Changing an antibody Fv against a four-helix bundle protein

A tyrosine near the start of the target's chain is the landmark of this site, an aromatic ring on a helical surface rich in lysine and glutamine. The target is a four-helix bundle protein from a Patescibacteria bacterium. All structures and outcomes here are computed predictions from a model's scoring of the interface, not measurements.

Target sequence: MKYHEHYSYQIGYKLSNIIWKIVKKWDYFSQDTIGKQLVRSIDAISSNIAEGWHRYYKKDKILFFNYSRSSFYESLDFINKAINRNLITKEESQIIQNLIREFPKSMNGLIKGTKENLKK

Starting Fv: VH: QVQLVQSGAEVKKPGSSVKVSCKASGGIFSYQTFSWVRQAPGQGLEWMGGINVLLGFTNYAQKFQGRVTITADESTSTAYMELSSLRSEDTAVYYCARGHLYDYDSSESSYYALDIWGQGTTVTVSS VL: QSALTQPASVSASPGQSITISCTGTSSDMGDDDDVSWYQQHPGKAPKLLIFDASKRPSGVSHRFSGSKSGNTASLTISGLQAEDEADYYCASYLSGGAYVFGTGTKVTVL

Folding the sequences together gives this model.
């Protein structure tokens, strides 16, 4: 299995593209403040999976998968702030929430599988 | 309100394939997941596979891996299940079921449950 | 493939309560509440009764309740009525859109 075929990666990658399209529509102040932070944290979800997947040692893999999970929750906080500031529409929020709900179980499974199935 | 309407009953010969359709009406199709669950006569429910339409992600039960293909067509709001190399043991009722709808305004969304089911499609495999 | 284990049948008189167990491995049940219950009358499609281990959809009688402890989920039907005579299935949601169903329980109202 390649890293980009994993469910956690596909969720993160899709979220990255959705958030990019949403933030591109914001006024400059919103883009330059919360927008920058959200794009960075949301893109880190998938990029940390790609990095962890290609690490040789189990502990390094788990470290980067934990970074991905941390970036996911950081992104949730920014998304909630963006919603409260009327920067994310109800329709956009529904799409985002449908993906968000899938990530924790998928990532926790990836971390658990890495702990249990790798020897080194 | 989401409704799932499946294609009609089919009689097939061993070794052939069947493709069952599941037309969804109501809701936004791309926000939904669809599962295919079969039930042989006198037997229980058996999950075959499913699709997350938004991601285009499919997952198959190991028993059916290599024989089942699940697809979705957003332009027609229709999910499909194709089962190949049919055997008499594949005689069953085949259900499609919806697995997800998050509603921002409601906490009653049942994301991890199959909340809407199609009427079922009887597939009979006989010589 | 493994299925979640349920008793094959349960029977009781009208007005009594019954409980149906649903047990799986830690891989199939996990630590979360991603368990659902379905009622199926003969010749009909299944109907969702319980989601998230204990929640009822709108329109489902309060006589149906669910719980989960460890790798075992339970469905309780209180005040048993004739229309409750049906097959009952549990299912657990696994990651990636996958489900595993229980073996099914036939409920008979005496």
């Amino acid at each position: 299995m390649k890293y980009h075929e994993h469910y956690s990666y596909q969720i993160g990658y899709k979220l990255s593209n959705i958030i990019w399209k949403i933030v591109k529509k914001w006024d400059y102040f919103s883009q330059d403040t919360i927008g920058k932070q959200l794009v960075r944290s949301i893109d880190a979800i998938s990029s940390n999976i790609a990095e962890g997947w290609h690490r040789y040692y189990k502990k390094d893999k788990i470290l980067f998968f934990n970074y991905s999970r941390s970036s996911f929750y950081e992104s949730l906080d920014f998304i909630n702030k963006a919603i409260n500031r009327n920067l994310i529409t109800k329709e956009e929020s529904q799409i985002i929430q449908n993906l968000i709900r899938e990530f924790p179980k998928s990532m926790n499974g990836l971390i658990k599988g890495t702990k249990e199935n790798l020897k080194k | 309100q989401v409704q799932l309407v499946q294609s009609g009953a089919e009689v097939k010969k061993p070794g052939s394939s069947v493709k069952v359709s599941c037309k969804a009406s109501g809701g936004i199709f791309s926000y939904q997941t669809f599962s295919w669950v079969r039930q042989a006569p006198g037997q229980g429910l058996e999950w075959m596979g499913g699709i997350n339409v938004l991601l285009g992600f499919t997952n198959y039960a190991q028993k059916f891996q290599g024989r089942v293909t699940i697809t979705a067509d957003e332009s027609t709001s229709t999910a499909y299940m194709e089962l190949s190399s049919l055997r008499s043991e594949d005689t069953a009722v085949y259900y499609c079921a919806r697995g997800h709808l998050y509603d921002y305004d409601s906490s009653e969304s049942s994301y991890y449950a199959l909340d809407i089911w199609g009427q079922g499609t009887t597939v009979t495999v006989s010589s | 493939q493994s299925a979640l284990t349920q008793p094959a049948s349960v029977s009781a008189s009208p007005g009594q309560s019954i409980t149906i167990s649903c047990t799986g491995t830690s891989s199939d049940m996990g630590d979360d509440d991603d368990v659902s219950w379905y009622q199926q009358h003969p010749g009909k499609a299944p109907k969702l009764l319980i989601f998230d281990a204990s929640k009822r959809p709108s329109g489902v009688s309060h006589r149906f309740s669910g719980s989960k402890s460890g790798n075992t989920a339970s469905l309780t039907i209180s005040g048993l009525q004739a229309e409750d005579e049906a097959d009952y299935y549990c299912a657990s949601y696994l990651s990636g859109g996958a489900y595993v169903f229980g073996t099914g329980t036939k409920v008979t109202v005496l």

Binder residues carry H: or L: for the heavy or light chain, and target residues have no prefix. Numbering is sequential along each chain.

At the start, CDR-H2 gathers around that tyrosine, Y7, and reaches I11, K14 and L99. CDR-H3 lies along the helical stretch from K90 to R101, while L:D32 and L:D34 form salt bridges with K105. This design is the initial running best.

H:Y31F + L:G97A is superior to it by the score. H:Y31 rests against Q94 and I95, and the phenylalanine keeps those contacts while adding N98. A ring without a hydroxyl may settle more easily beside the hydrophobic I95. L:97 makes no lasting target contact as either residue, though an indirect effect remains possible. Both changes are carried forward.

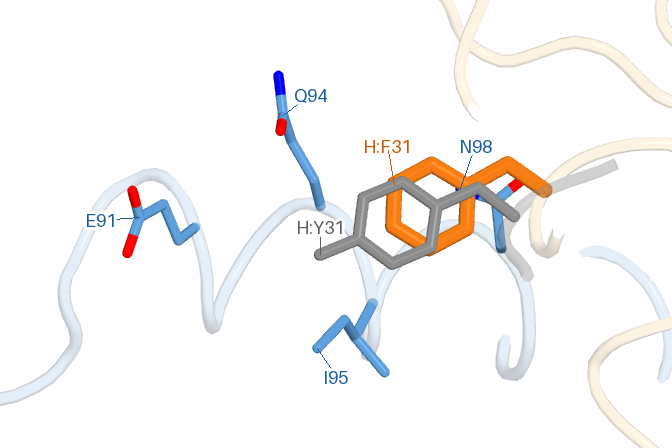
H:Y31F beside Q94, I95 and N98, with the old side chain gray, the new one orange and target residues blue. Each close-up shows one of several predicted models, with close polar atoms joined by dashes; a bond that most other predictions lack is treated as absent in the text.

H:L55I + L:S95G scores as inferior to the running best. H:L55 reaches Y7, Q10, I11, K14 and L99. Isoleucine, which branches closer to the backbone, keeps Y7 and L99 and meets E102, but loses the rest. Glycine at L:95 also gives up most of the serine's contact with K105. Either loss could matter, and neither change is kept.

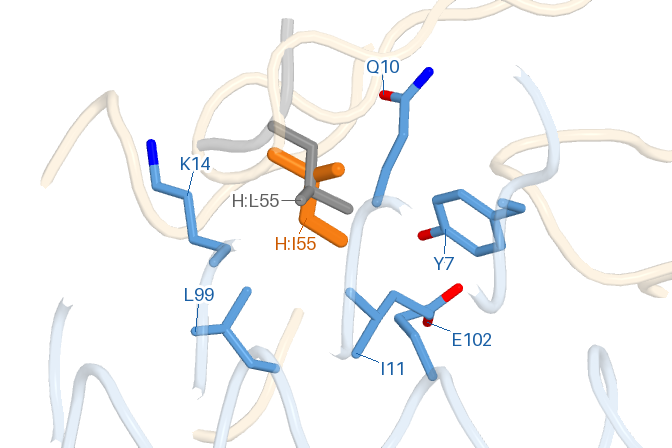
H:L55I with Y7, Q10, I11, K14, L99 and E102.

With H:S30K + H:Q32Y + H:G99S + H:L101G, the score is superior. None of the original residues holds a steady contact. Afterwards H:K30 just brushes I95, H:G101 grazes N98 and R101, and H:Y111 no longer leans on R101. These contacts do not explain the gain, which might come from altered loop shape. The whole set enters the running best.

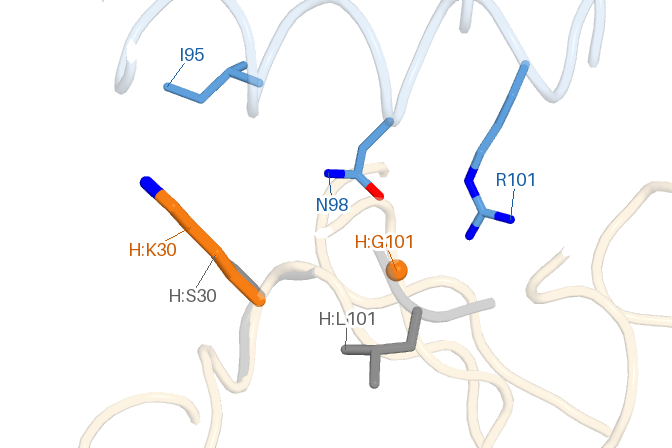
H:L101G and H:S30K with I95, N98 and R101.

L:S26D + L:Y93D proves far inferior by the score. L:Y93 hydrogen-bonds to E102, makes a backbone hydrogen bond with K105 and lies against that lysine, whereas L:S26 only skims K112. The variant cannot be placed reliably on the target, so its contacts are unknown. Trading a ring for a short acid near the acidic E102 is a plausible cause. The running best stands.

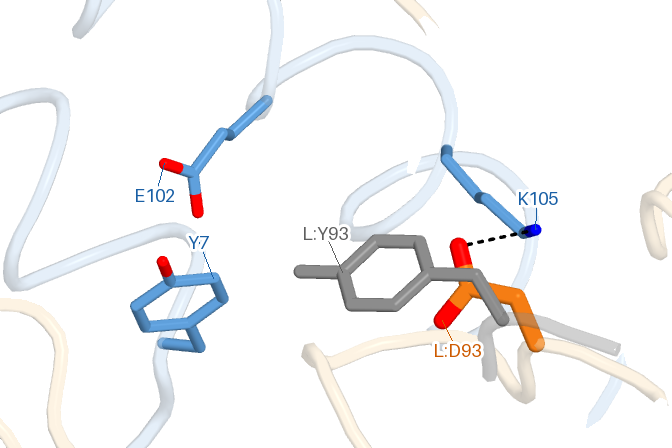
L:Y93D with Y7, E102 and K105.

The score rates H:F57L + H:Y102F far inferior. Leucine still touches Y7 and Q10, but has no flat aromatic face to offer them. H:F102 retains the backbone hydrogen bond to N98 and the contact with Q97, yet loses Q94, while H:Y111 returns to R101. The tyrosine's hydroxyl may suit these polar surroundings, although the two changes cannot be separated. Both are dropped.

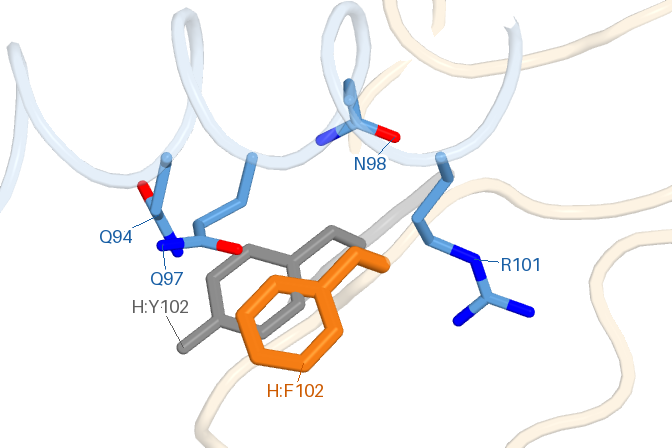
H:Y102F with Q94, Q97, N98 and R101.

H:L54F + H:F57Y + L:D32N + L:G96K comes out far inferior by the score. The larger H:F54 spreads across K14, I18, I95 and L99 but loses the leucine's backbone hydrogen bond with K14. H:Y57 keeps Y7 and Q10, and L:K96 settles against Y7, which the glycine hardly reaches. L:N32 reduces a salt bridge with K105 to a neutral hydrogen bond. The added contact perhaps fails to repay the weakened polar interactions, and the variant is set aside.

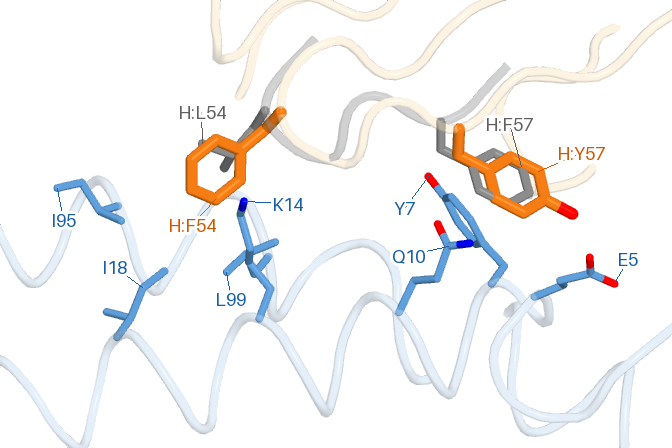
H:L54F and H:F57Y with Y7, Q10, K14, I18, I95 and L99.

For H:F31M + H:Y102L + L:S95T + L:G96M, the score is far inferior. H:M31 preserves the ring's contacts and adds a backbone hydrogen bond to N98, L:T95 stays against K105, and L:M96 meets Y7. The clear loss is at H:102, where leucine gives up Q94, Q97 and the hydrogen bond to N98, and only grazes R101. This suggests that the helix surface there needs a broad ring. Nothing is carried forward.

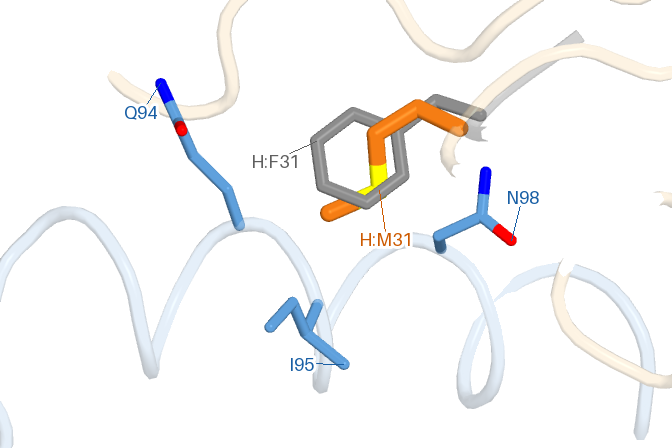
H:F31M with Q94, I95 and N98.

H:E108S + H:Y112H earns a superior score. H:Y112 lies against R101 and E102 and hydrogen-bonds to the backbone of R101. Histidine forms hydrogen bonds with both residues, and its compact ring, able to donate and accept, seems well matched to this charged pair. Elsewhere H:L54 gains contact with I95 and N98. H:108 has no steady target contact before or after, but may share the credit. Both changes join the running best.

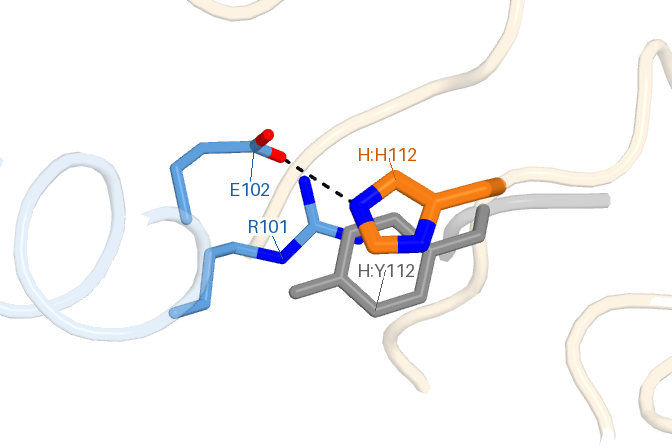
H:Y112H with R101 and E102.

H:K30G + H:Y102H + H:S110Q + L:L94I is far inferior by the score. Histidine at H:102 holds none of the tyrosine's contacts with Q94, Q97 and N98. The faint touches of H:K30 on I95 and H:S110 on R101 vanish, while L:94 still only skims K105. H:L54 also leaves N98, H:Y111 loses a backbone hydrogen bond with R101, and L:S95 leaves K105. Such scattered losses suggest a shift of the whole interface, perhaps because H:Y102 steadies it. The running best is unchanged.

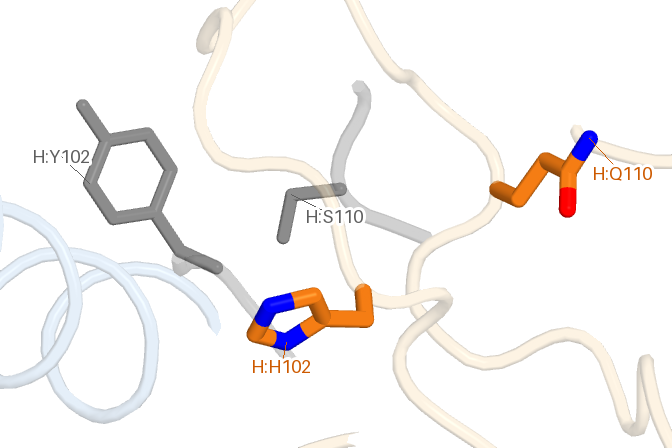
H:Y102H and H:S110Q, with the old binder laid onto the new pose and no target residue close enough to draw.

By the score, H:L55Q + H:F57L + H:D103Y + L:Y93N is far inferior. The model finds no trustworthy arrangement for this complex. The variant puts an amide where H:L55 meets the hydrophobic I11 and L99, removes the ring beside Y7 and Q10, and replaces the tyrosine bonded to E102. H:D103 only brushes Q94 beforehand. Disturbing several anchors together probably accounts for the result, and all the changes are discarded.

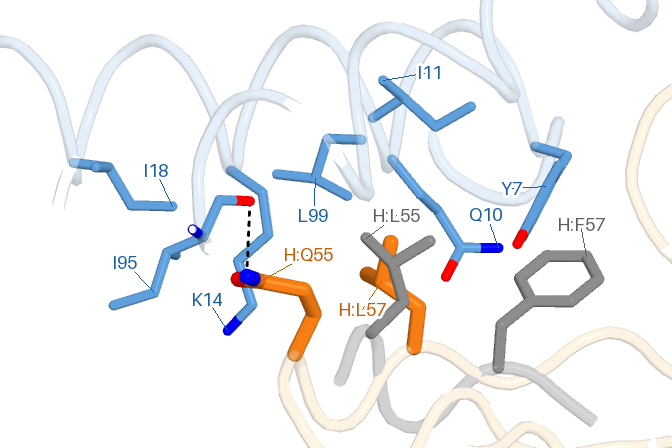
H:L55Q and H:F57L with Y7, Q10, I11, K14, I95 and L99.

H:N52D + H:F57M receives a far inferior score. Aspartate preserves the asparagine's hydrogen bond to Y7 but brings a negative charge close to E102, where repulsion is likely. Methionine keeps Y7 and Q10, though with a flexible chain in place of a ring. H:Y104 gains a backbone hydrogen bond with Q94, and H:L54 loses I95. The pair is not adopted.

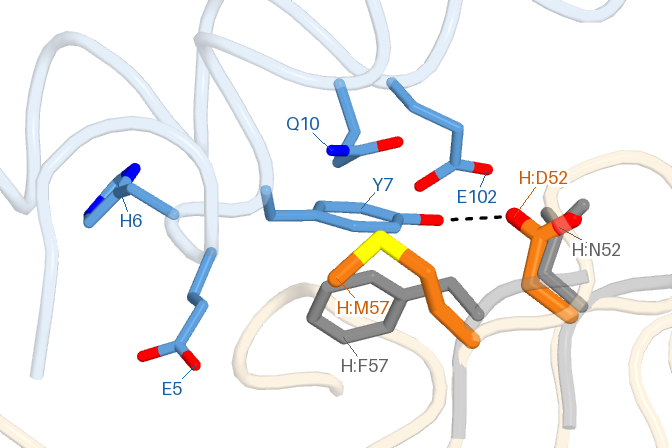
H:F57M and H:N52D with Y7, Q10 and E102.

H:K30S + L:D28E turns out inferior by the score. Restoring serine removes the lysine's slight contact with I95, and L:28 has no steady partner as either acid. H:L54 loses N98, while H:H100 gains a backbone hydrogen bond with R101 and H:S110 moves against that arginine. These mixed shifts give no clear explanation. The running best keeps H:K30 and L:D28.

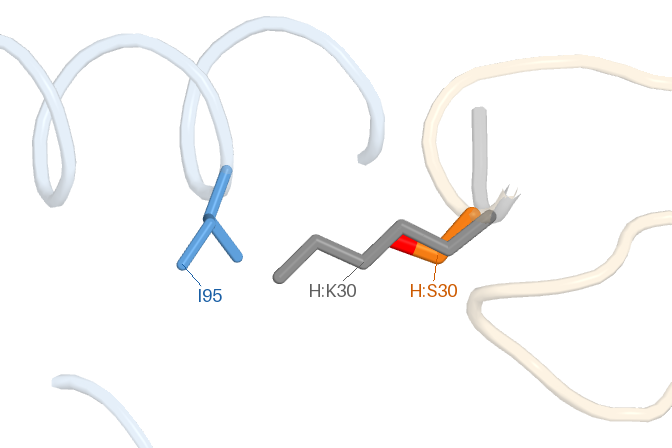
H:K30S with I95.

The score for H:F31D + H:N52E + H:Y102F + H:Y111W is far inferior. H:D31 scarcely reaches the surface of Q94, I95 and N98 that the ring covers, H:E52 loses the hydrogen bond to Y7, and H:F102 again loses Q94. H:W111 retains the backbone hydrogen bond with R101. H:L54 trades I95 and N98 for K14, H:L55 gains Q10, and H:H100 gains a backbone hydrogen bond with R101. The acids appear to be poor substitutes for a hydrophobic ring and a neutral amide, and none of these changes stays.

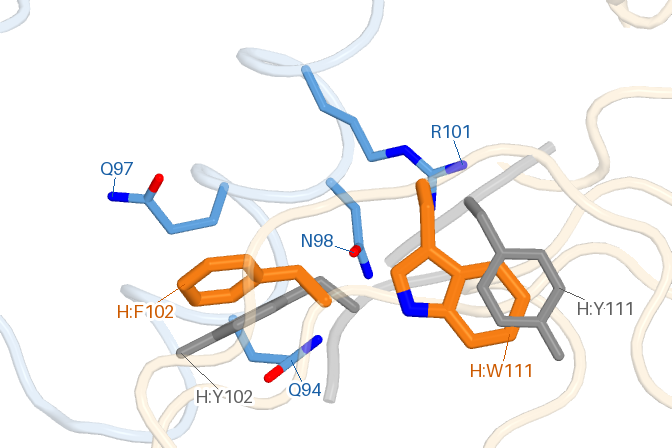
H:Y102F and H:Y111W with Q94, Q97, N98 and R101.

H:F57L + L:S95W scores as far inferior. Tryptophan extends the serine's contact with K105 to Y7 and S106, leucine still meets Y7 and Q10, and H:L54 loses I95. The contacts alone hardly explain so large a drop. The bulky indole may displace the Fv, or the missing ring at H:57 may be responsible. Neither change is retained.

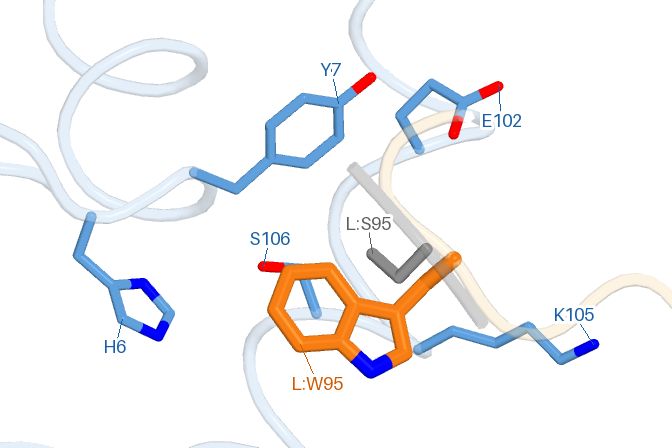
L:S95W with Y7, K105 and S106.

The overall best combines H:S30K + H:Y31F + H:Q32Y + H:G99S + H:L101G + H:E108S + H:Y112H + L:G97A. It is far superior to the start by the score, and its interface is predicted with confidence.

Final Fv: VH: QVQLVQSGAEVKKPGSSVKVSCKASGGIFKFYTFSWVRQAPGQGLEWMGGINVLLGFTNYAQKFQGRVTITADESTSTAYMELSSLRSEDTAVYYCARSHGYDYDSSSSSYHALDIWGQGTTVTVSS VL: QSALTQPASVSASPGQSITISCTGTSSDMGDDDDVSWYQQHPGKAPKLLIFDASKRPSGVSHRFSGSKSGNTASLTISGLQAEDEADYYCASYLSGAAYVFGTGTKVTVL

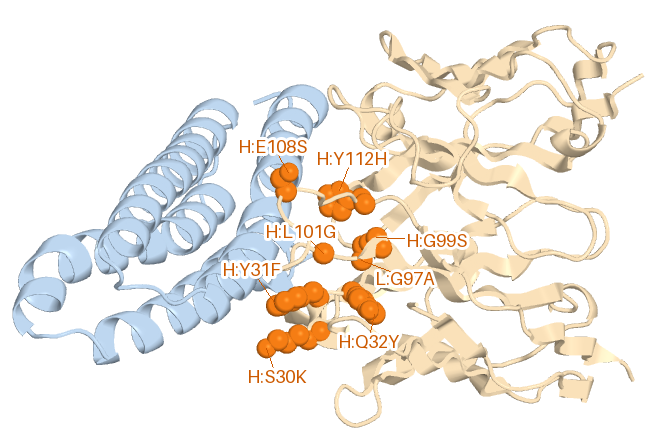
The whole final complex, with the target pale blue, the binder pale orange and side chains that differ from the start as orange spheres.

Around Y7, the predictions favor a neutral hydrogen-bonding amide at H:52, leucines at H:54 and H:55 against the hydrophobic patch of I11, I95 and L99, and phenylalanine at H:57. Along Q94 to N98, they favor phenylalanine at H:31 and tyrosine at H:102. The charged stretch from R101 to K105 is best served in these models by histidine at H:112, tyrosine at L:93, serine at L:95 and aspartates at L:32 and L:34.

Because changes always come in groups, each preference is an inference. Still, every variant that replaces H:F57, H:Y102 or L:Y93 is far inferior by the score. The predictions favor keeping those rings, keeping new acids away from E102 and I95, and avoiding bulk that adds contact at the expense of existing hydrogen bonds and salt bridges.